# Interface swaps in a nanobody against a Crambidae odorant-binding protein

The starting design is a 113-residue nanobody (VHH) that sets all three CDR loops against a mostly helical surface of odorant-binding protein 5 from Crambidae. All structures and binding changes described here are computational predictions, not observations.

Target sequence: MKLTLFPAFLLFTSILGLKDEHEENLKRWHMECFQETKVNPDLVLKLKMGNWQIKNKLLKEWILCVFNKYDLMSKEGVFKLDTAMSLVPSADRDMIEDYIDACLPKHIAEPLDIAWKYAKCYHVGAKDPINKNKRLHYMTLFY

Starting nanobody: EVQLVESGGGVVQPGGSLRLSCVASRIDLSLLAFAWYRQTPGNQRDWLATITASGRTNYADSVKGRFTVSRDNAKNTVYLQMNSLRPEDTALYYCRDEILGYWGQGTLVTVSS

A model of the two together, with the target as the first chain:
């Protein structure tokens, strides 16, 4: 009787561990950044639906906030390449690093503008539709 | 864990009405946008209506004028009022959080004589 309960309990915890912890973290960071920045959530919905033509300071603050929670970008707008590459399997690292390098602004110092321009480029830049799904699988703002 | 739970489905005659509810738990509904979808066997889920965090609504042409989406943030609930129901409205109805992407498990609506 005691031994049958022990294996069943371990099996249940193993099944629950299949959940994608990073996706749940991203959803939590979204809510924390809504509360911290006070951005209108409908503007974030527009980004998720593909509308990146909105210009709004609080939306840029929300993006930088999420990147900071992600540990992908400092509050000063400094991209953290080591963190990014840790999220990407070795087979895809060269492709993803090329997209990151292409999307990071070279001559902009303002953190909000760095975060906005990088995020827009990374999410909208569909230069290669075959690799777009791989790119958006890693380090996307939206799941 | 965040959950969306639909209720209010059932069997109704053509021309009848139903009100569906979607209750959100462990999440502040006031920060989210919601949509209703429906699905018949063998088909993709069809979008019906959306209500944004600010309360703006949009409807698919197939339900415009018959269905009304609303929200009650104090009850953490989104509603779908369905009027003038037709047999082709028979489907499994889902609510979805359009910002974070959570789905409910659905509630069945059957419209038959």
């Amino acid at each position: 009787m005691k031994l049958t309960l022990f294996p069943a309990f371990l099996l249940f915890t193993s099944i629950l561990g299949l959940k994608d912890e990073h996706e749940e973290n991203l959803k939590r960071w979204h809510m924390e950044c809504f509360q911290e920045t006070k951005v209108n959530p409908d503007l974030v919905l527009k980004l998720k639906m593909g509308n990146w033509q909105i210009k709004n300071k609080l939306l840029k603050e929300w993006i930088l906030c999420v990147f900071n929670k992600y540990d992908l970008m400092s509050k000063e707008g400094v991209f953290k390449l080591d963190t990014a590459m840790s999220l990407v399997p070795s087979a895809d690292r060269d492709m993803i690093e090329d997209y990151i390098d292409a999307c990071l602004p070279k001559h902009i110092a303002e953190p909000l503008d760095i975060a906005w321009k990088y995020a827009k480029c990374y999410h909208v830049g569909a230069k290669d539709p075959i690799n777009k799904n791989k790119r958006l699988h890693y380090m996307t703002l939206f799941y | 864990e965040v959950q969306l739970v639909e209720s209010g489905g059932g069997v109704v005659q053509p021309g009848g009405s139903l009100r569906l509810s979607c209750v959100a738990s462990r999440i502040d509904l006031s920060l989210l946008a919601f949509a209703w979808y429906r699905q018949t066997p063998g088909n993709q889920r069809d979008w019906l209506a959306t209500i944004t965090a600010s309360g703006r609504t949009n409807y698919a042409d197939s339900v415009k004028g018959r269905f009304t989406v609303s929200r009650d943030n104090a009850k953490n609930t989104v509603y779908l009022q369905m009027n003038s129901l037709r047999p082709e409205d028979t489907a499994l109805y889902y609510c979805r959080d359009e910002i974070l992407g959570y789905w409910g498990q659905g509630t069945l609506v059957t419209v038959s004589s």

Numbering runs sequentially along each chain and follows no antibody scheme. In CDR1, L31 rests on target M31 and P41. In CDR2, T52, S54 and the backbone of A53 hydrogen-bond to target D42, while A53 lies against target P41.

In CDR3, I99 covers target F34, P41 and L45, and L100 meets target K27, H30 and M31. E98 and I99 form backbone hydrogen bonds with target K48, which also lies near the like-charged binder R96. Y102 hydrogen-bonds to target E24 and leans on target K27.

Each mutant is built on and compared with the reference, meaning the best design up to that point.

## The loops around target M31, P41 and L45

Against the reference, A33→S likely loses on binding by a wide margin. A33 in CDR1 only grazes target L45, and the mutant cannot be placed on the target with confidence. A hydroxyl may be unwelcome beside leucine, but so slight a contact does not explain so large a loss.

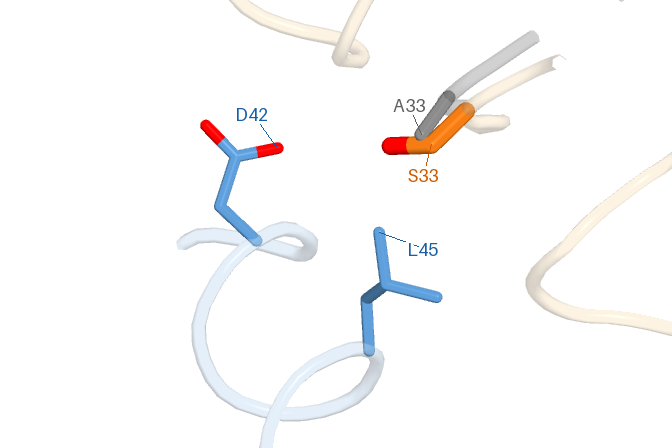
A33→S beside target D42 and L45, with the old side chain in gray, the new one in orange and target residues in blue. Only one of the repeated predictions is pictured each time, with dashes for its possible hydrogen bonds; the text counts only contacts that most of the models share.

With A33→V + L100→Q, the nanobody is predicted to bind more loosely. No reliable pose emerges. Valine adds bulk near target L45, and glutamine puts a polar amide where leucine met target K27, H30 and M31. Either swap could be responsible.

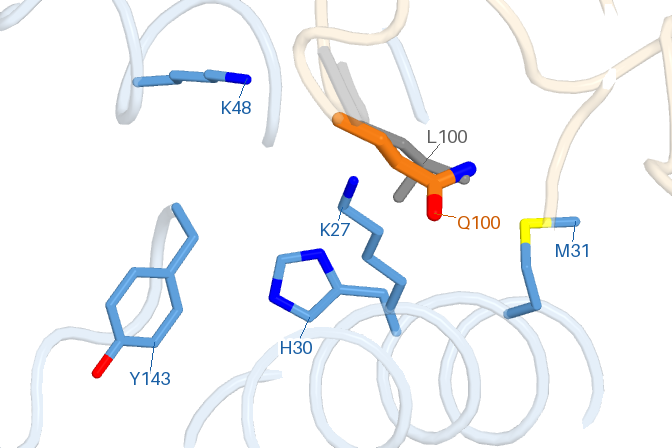
L100→Q, overlaid on the reference pose, with target K27, H30, M31, K48 and Y143.

The E98→D + I99→L mutant should bind far less tightly than the reference. Both swaps are conservative, yet the pose becomes uncertain. The original residues hold target K48 through backbone hydrogen bonds, so shortening one side chain and moving the branch of the other may unsettle the loop, along with its fit to target F34, P41 and L45.

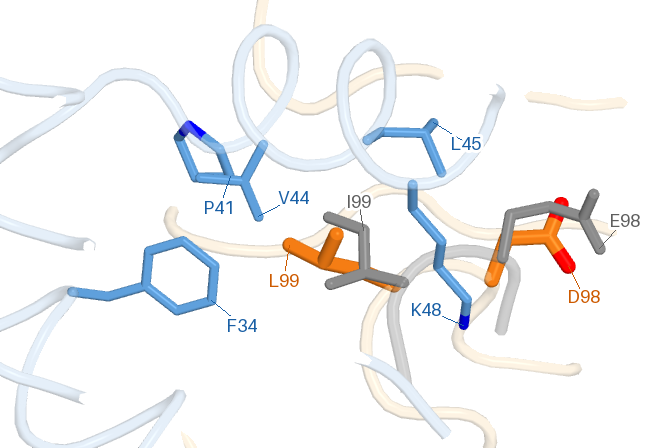
E98→D + I99→L near target F34, P41, L45 and K48.

Predicted engagement of the target wanes sharply with L31→I + Y102→M. The mutant has no dependable placement. Isoleucine reshapes the side chain that lay on target M31 and P41, while methionine lacks the ring and hydroxyl that suited target K27 and E24. The two effects cannot be separated.

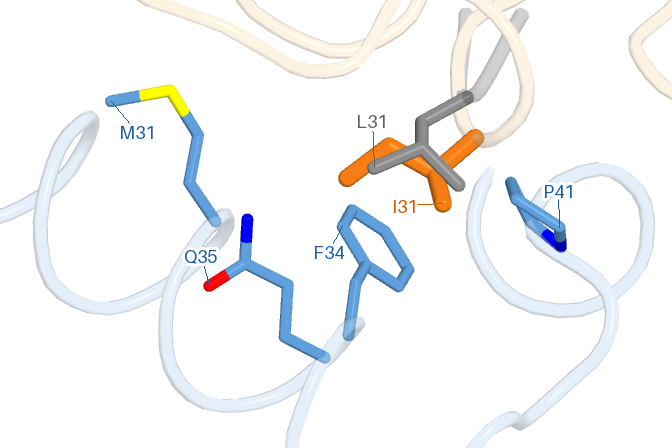
L31→I among target M31, F34, Q35 and P41.

For A53→L, the likely result is much worse binding. Alanine sits against target P41, with a backbone hydrogen bond to target D42. Leucine may be too long for that space, although the mutant gives no trustworthy structure in which to check.

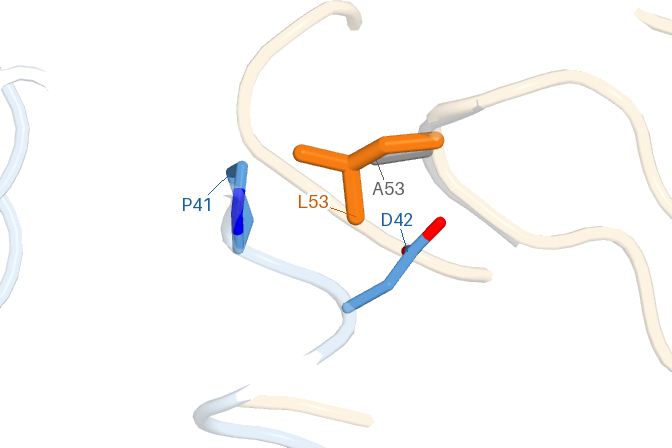
A53→L, superimposed on the reference pose, beside target P41 and D42.

Compared with the reference, L32→F + I99→T likely loses heavily on binding. Its position on the target is unresolved. L32 only brushes target M31, whereas I99 covers a nonpolar patch that the smaller, polar threonine would plausibly suit poorly. Crowding by the new ring could also contribute.

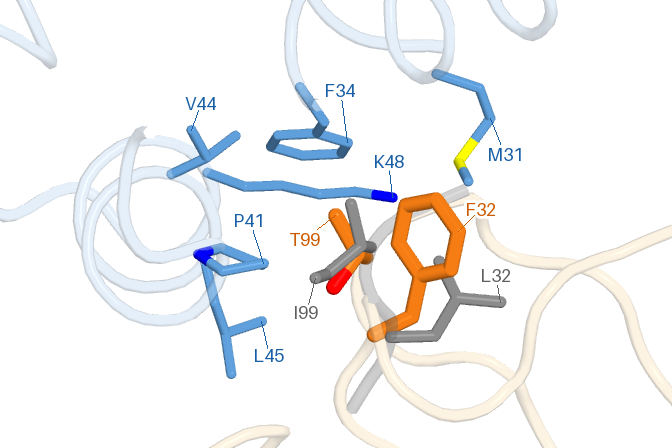
L32→F + I99→T, overlaid on the reference pose, with target M31, F34, P41, L45 and K48.

With L31→F + E98→L, the nanobody is predicted to bind much like the reference. F31 keeps target M31 and P41 and also reaches target F34 and Q35. L98 retains the bond to target K48, as a backbone interaction can. Binder R96 is no longer close to that lysine, but I99 loses target P41. Gains and losses may cancel, and neither swap is kept.

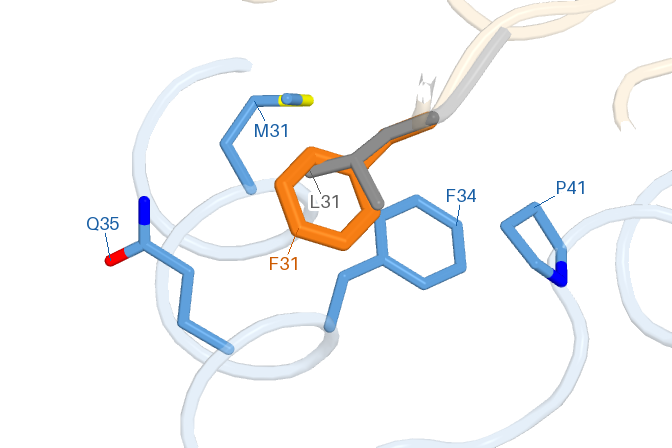
L31→F against target M31, F34, Q35 and P41.

The A53→I mutant should bind much less tightly than the reference. Like leucine, isoleucine leaves the pose in doubt. This suggests that a side chain of this size pushes CDR2 away from target P41 and D42.

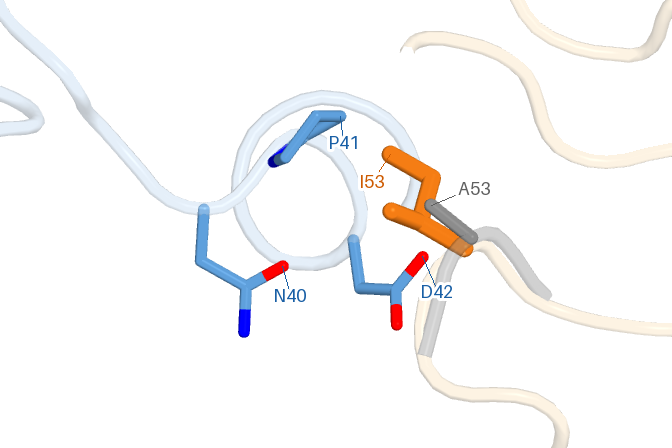
A53→I, placed on the reference pose, near target N40, P41 and D42.

Modelled engagement falls steeply with L100→A. No convincing pose remains, and a methyl group presumably cannot span target K27, H30 and M31 as leucine does. Because the swap is made alone, it points to the L100 side chain as a major support of the interface.

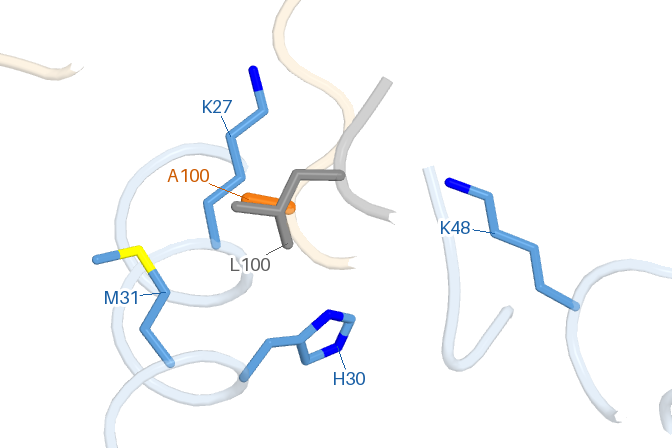
L100→A facing target K27, H30, M31 and K48.

For L29→F + A53→V, the likely result is better binding. V53 keeps the contact with target P41 and the backbone bond to target D42, and now packs against that aspartate as well. Valine may fill a space that leucine and isoleucine overfill. Position 29 in CDR1 has no lasting target contact before or after, but could act through loop shape, so the credit cannot be assigned. The mutant replaces the starting design as the reference.

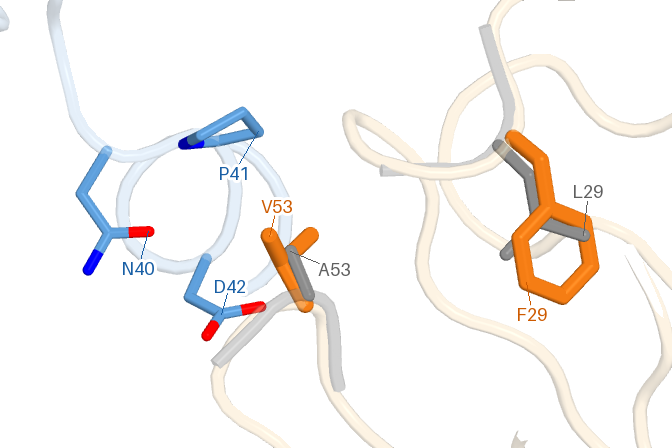
L29→F + A53→V, shown with target N40, P41 and D42.

## CDR3 beside target K48

Against the new reference, G101→E likely wins on binding. Glycine scarcely reaches target K48, whereas glutamate forms a salt bridge with it and lies against both it and target Y143. L100 also gains a backbone hydrogen bond to target K27, and binder R96 no longer sits near target K48. Giving this lysine an opposite charge as a partner plausibly drives the gain. E101 is carried forward.

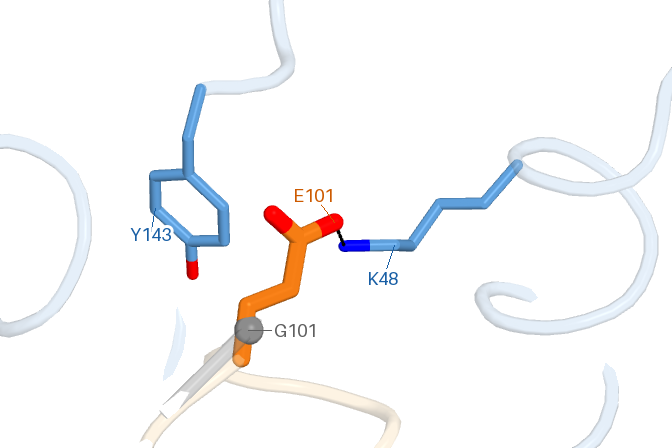
G101→E beside target K48 and Y143.

## CDR2 at target D42, and the flanking contacts

With T52→L + E98→M, the nanobody is expected to bind about as well as the reference. Position 52 trades its hydrogen bond to target D42 for packing. E98 only skims target L45 and K48 in this reference, while M98 rests on the former and makes a backbone hydrogen bond to the latter. These contacts bring no net advantage, and the reference stands.

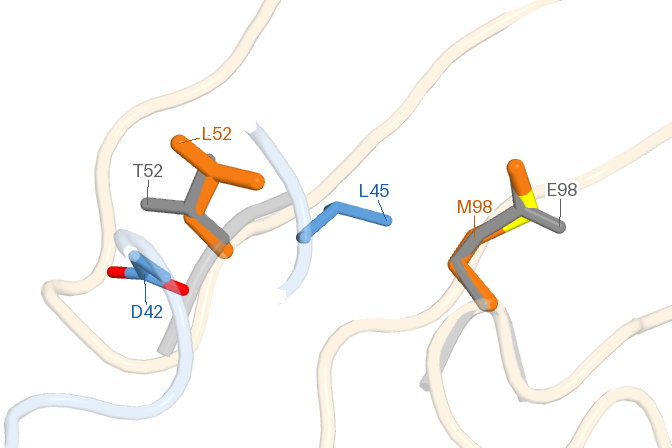
T52→L + E98→M near target D42 and L45.

The T52→R mutant should bind less tightly than the reference. Arginine might seem a natural partner for target D42, but it gives up threonine's hydrogen bond and lies against the aspartate without forming a salt bridge. Its length, or its charge in a loop that already carries R56, may be the burden.

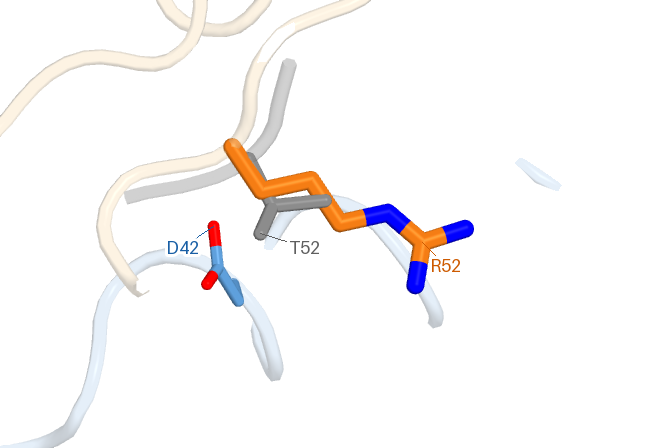
T52→R beside target D42.

Computed engagement persists essentially unchanged with D28→N + T52→L. In the reference, D28 of CDR1 contacts target M31 and hydrogen-bonds to target Q35, while N28 hardly meets either. L52 again lies on target D42, and E98 settles against target L45. These shifts may offset one another, and the swaps are not retained.

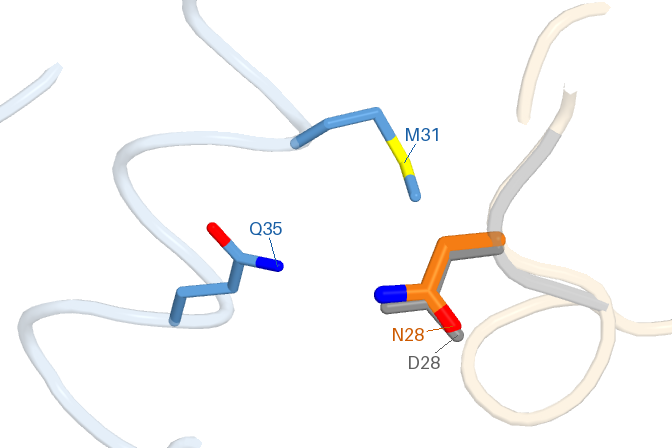
D28→N near target M31 and Q35.

For T52→L + R56→G, the likely result is better binding. L52 and E98 again pack against target D42 and L45, respectively. Glycine makes no steady target contact, but it removes a positive charge that sat close to target K46. Since T52→L only ties in its other pairings, relief of this repulsion is a reasonable explanation, though R56→G is not tested alone. Both swaps enter the reference.

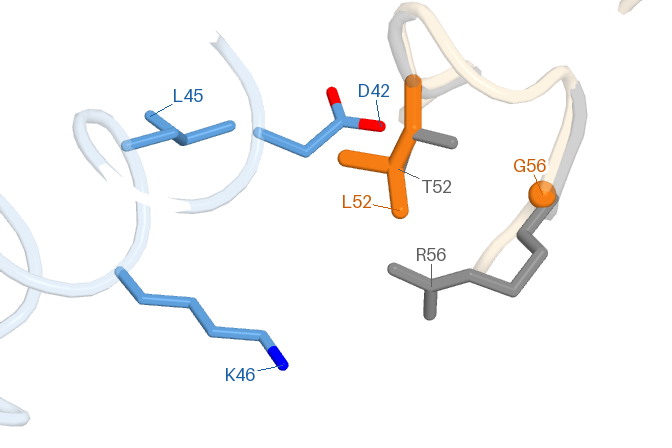
T52→L + R56→G with target D42, L45 and K46.

Against this reference, L52→N + V53→F likely loses a great deal of binding. The mutant cannot be positioned reliably. Phenylalanine probably crowds target P41 and D42 where valine fits, in line with the other large residues at position 53. The loss of leucine's packing at position 52 may add to the cost.

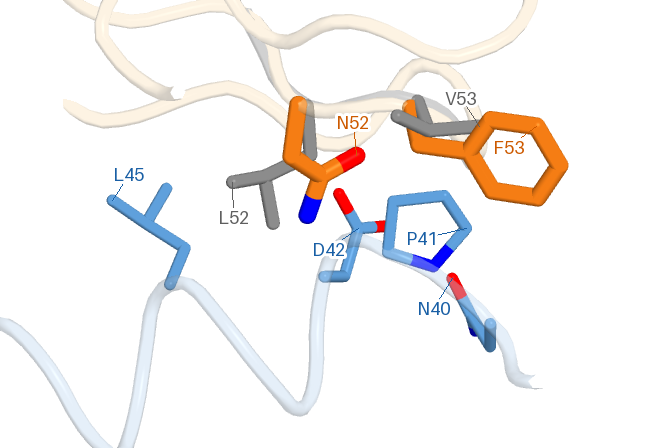
L52→N + V53→F, overlaid on the reference pose, with target N40, P41, D42 and L45.

With L52→F + Y102→I, the nanobody is predicted to bind more loosely. F52 keeps target D42 and extends to target L45, but I102 loses the hydrogen bond to target E24 and most of the contact with target K27. The missing tyrosine is the more evident cause, although neither swap is isolated. The reference is unchanged.

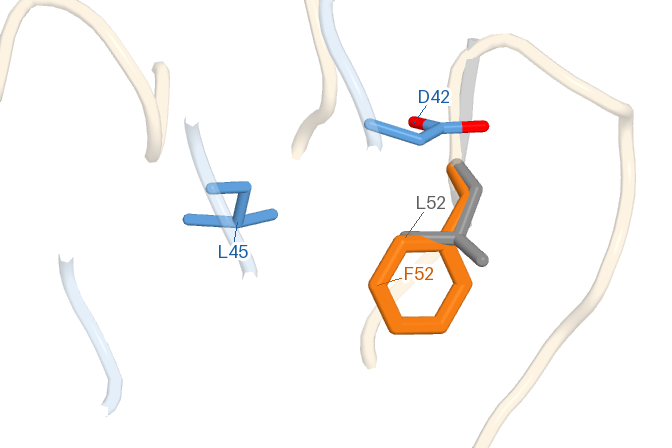
L52→F beside target D42 and L45.

## The interface as a whole

The best design carries L29→F + T52→L + A53→V + R56→G + G101→E. It is predicted to bind far better than the starting nanobody, with moderate confidence in the modelled interface.

Final nanobody: EVQLVESGGGVVQPGGSLRLSCVASRIDFSLLAFAWYRQTPGNQRDWLATILVSGGTNYADSVKGRFTVSRDNAKNTVYLQMNSLRPEDTALYYCRDEILEYWGQGTLVTVSS

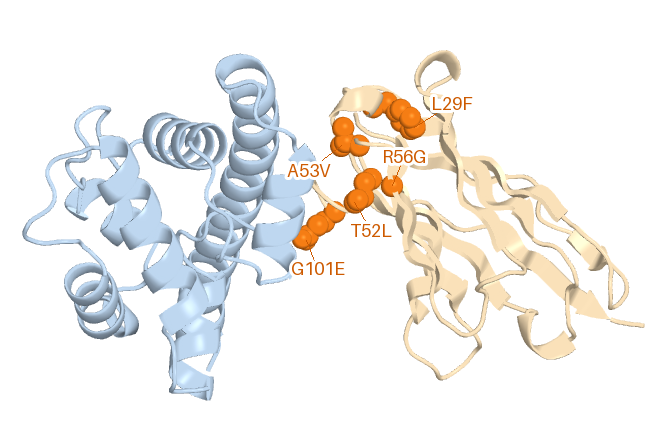
The final complex, with the target in pale blue, the nanobody in pale orange and side chains that differ from the start as orange spheres.

The predictions favor a CDR3 that combines nonpolar packing with well-placed polar groups. They support leucine at position 100, over target K27 and M31, and glutamate at 101, paired with target K48. I99, on target F34 and P41, and Y102, bonded to target E24, also appear worth keeping, although both are changed only in double mutants.

In CDR2, the predictions favor a compact valine at position 53 against target P41 and D42, with S54 supplying hydrogen bonds to the aspartate. Position 52 accepts threonine or leucine, and the best design has no positive charge at 56, near target K46. In CDR1, it keeps leucine at 31 over target M31 and P41, and alanine at 33.

The swaps to avoid, on the same computed evidence, are side chains larger than valine at binder position 53, serine at 33, arginine at 52 and truncation of L100.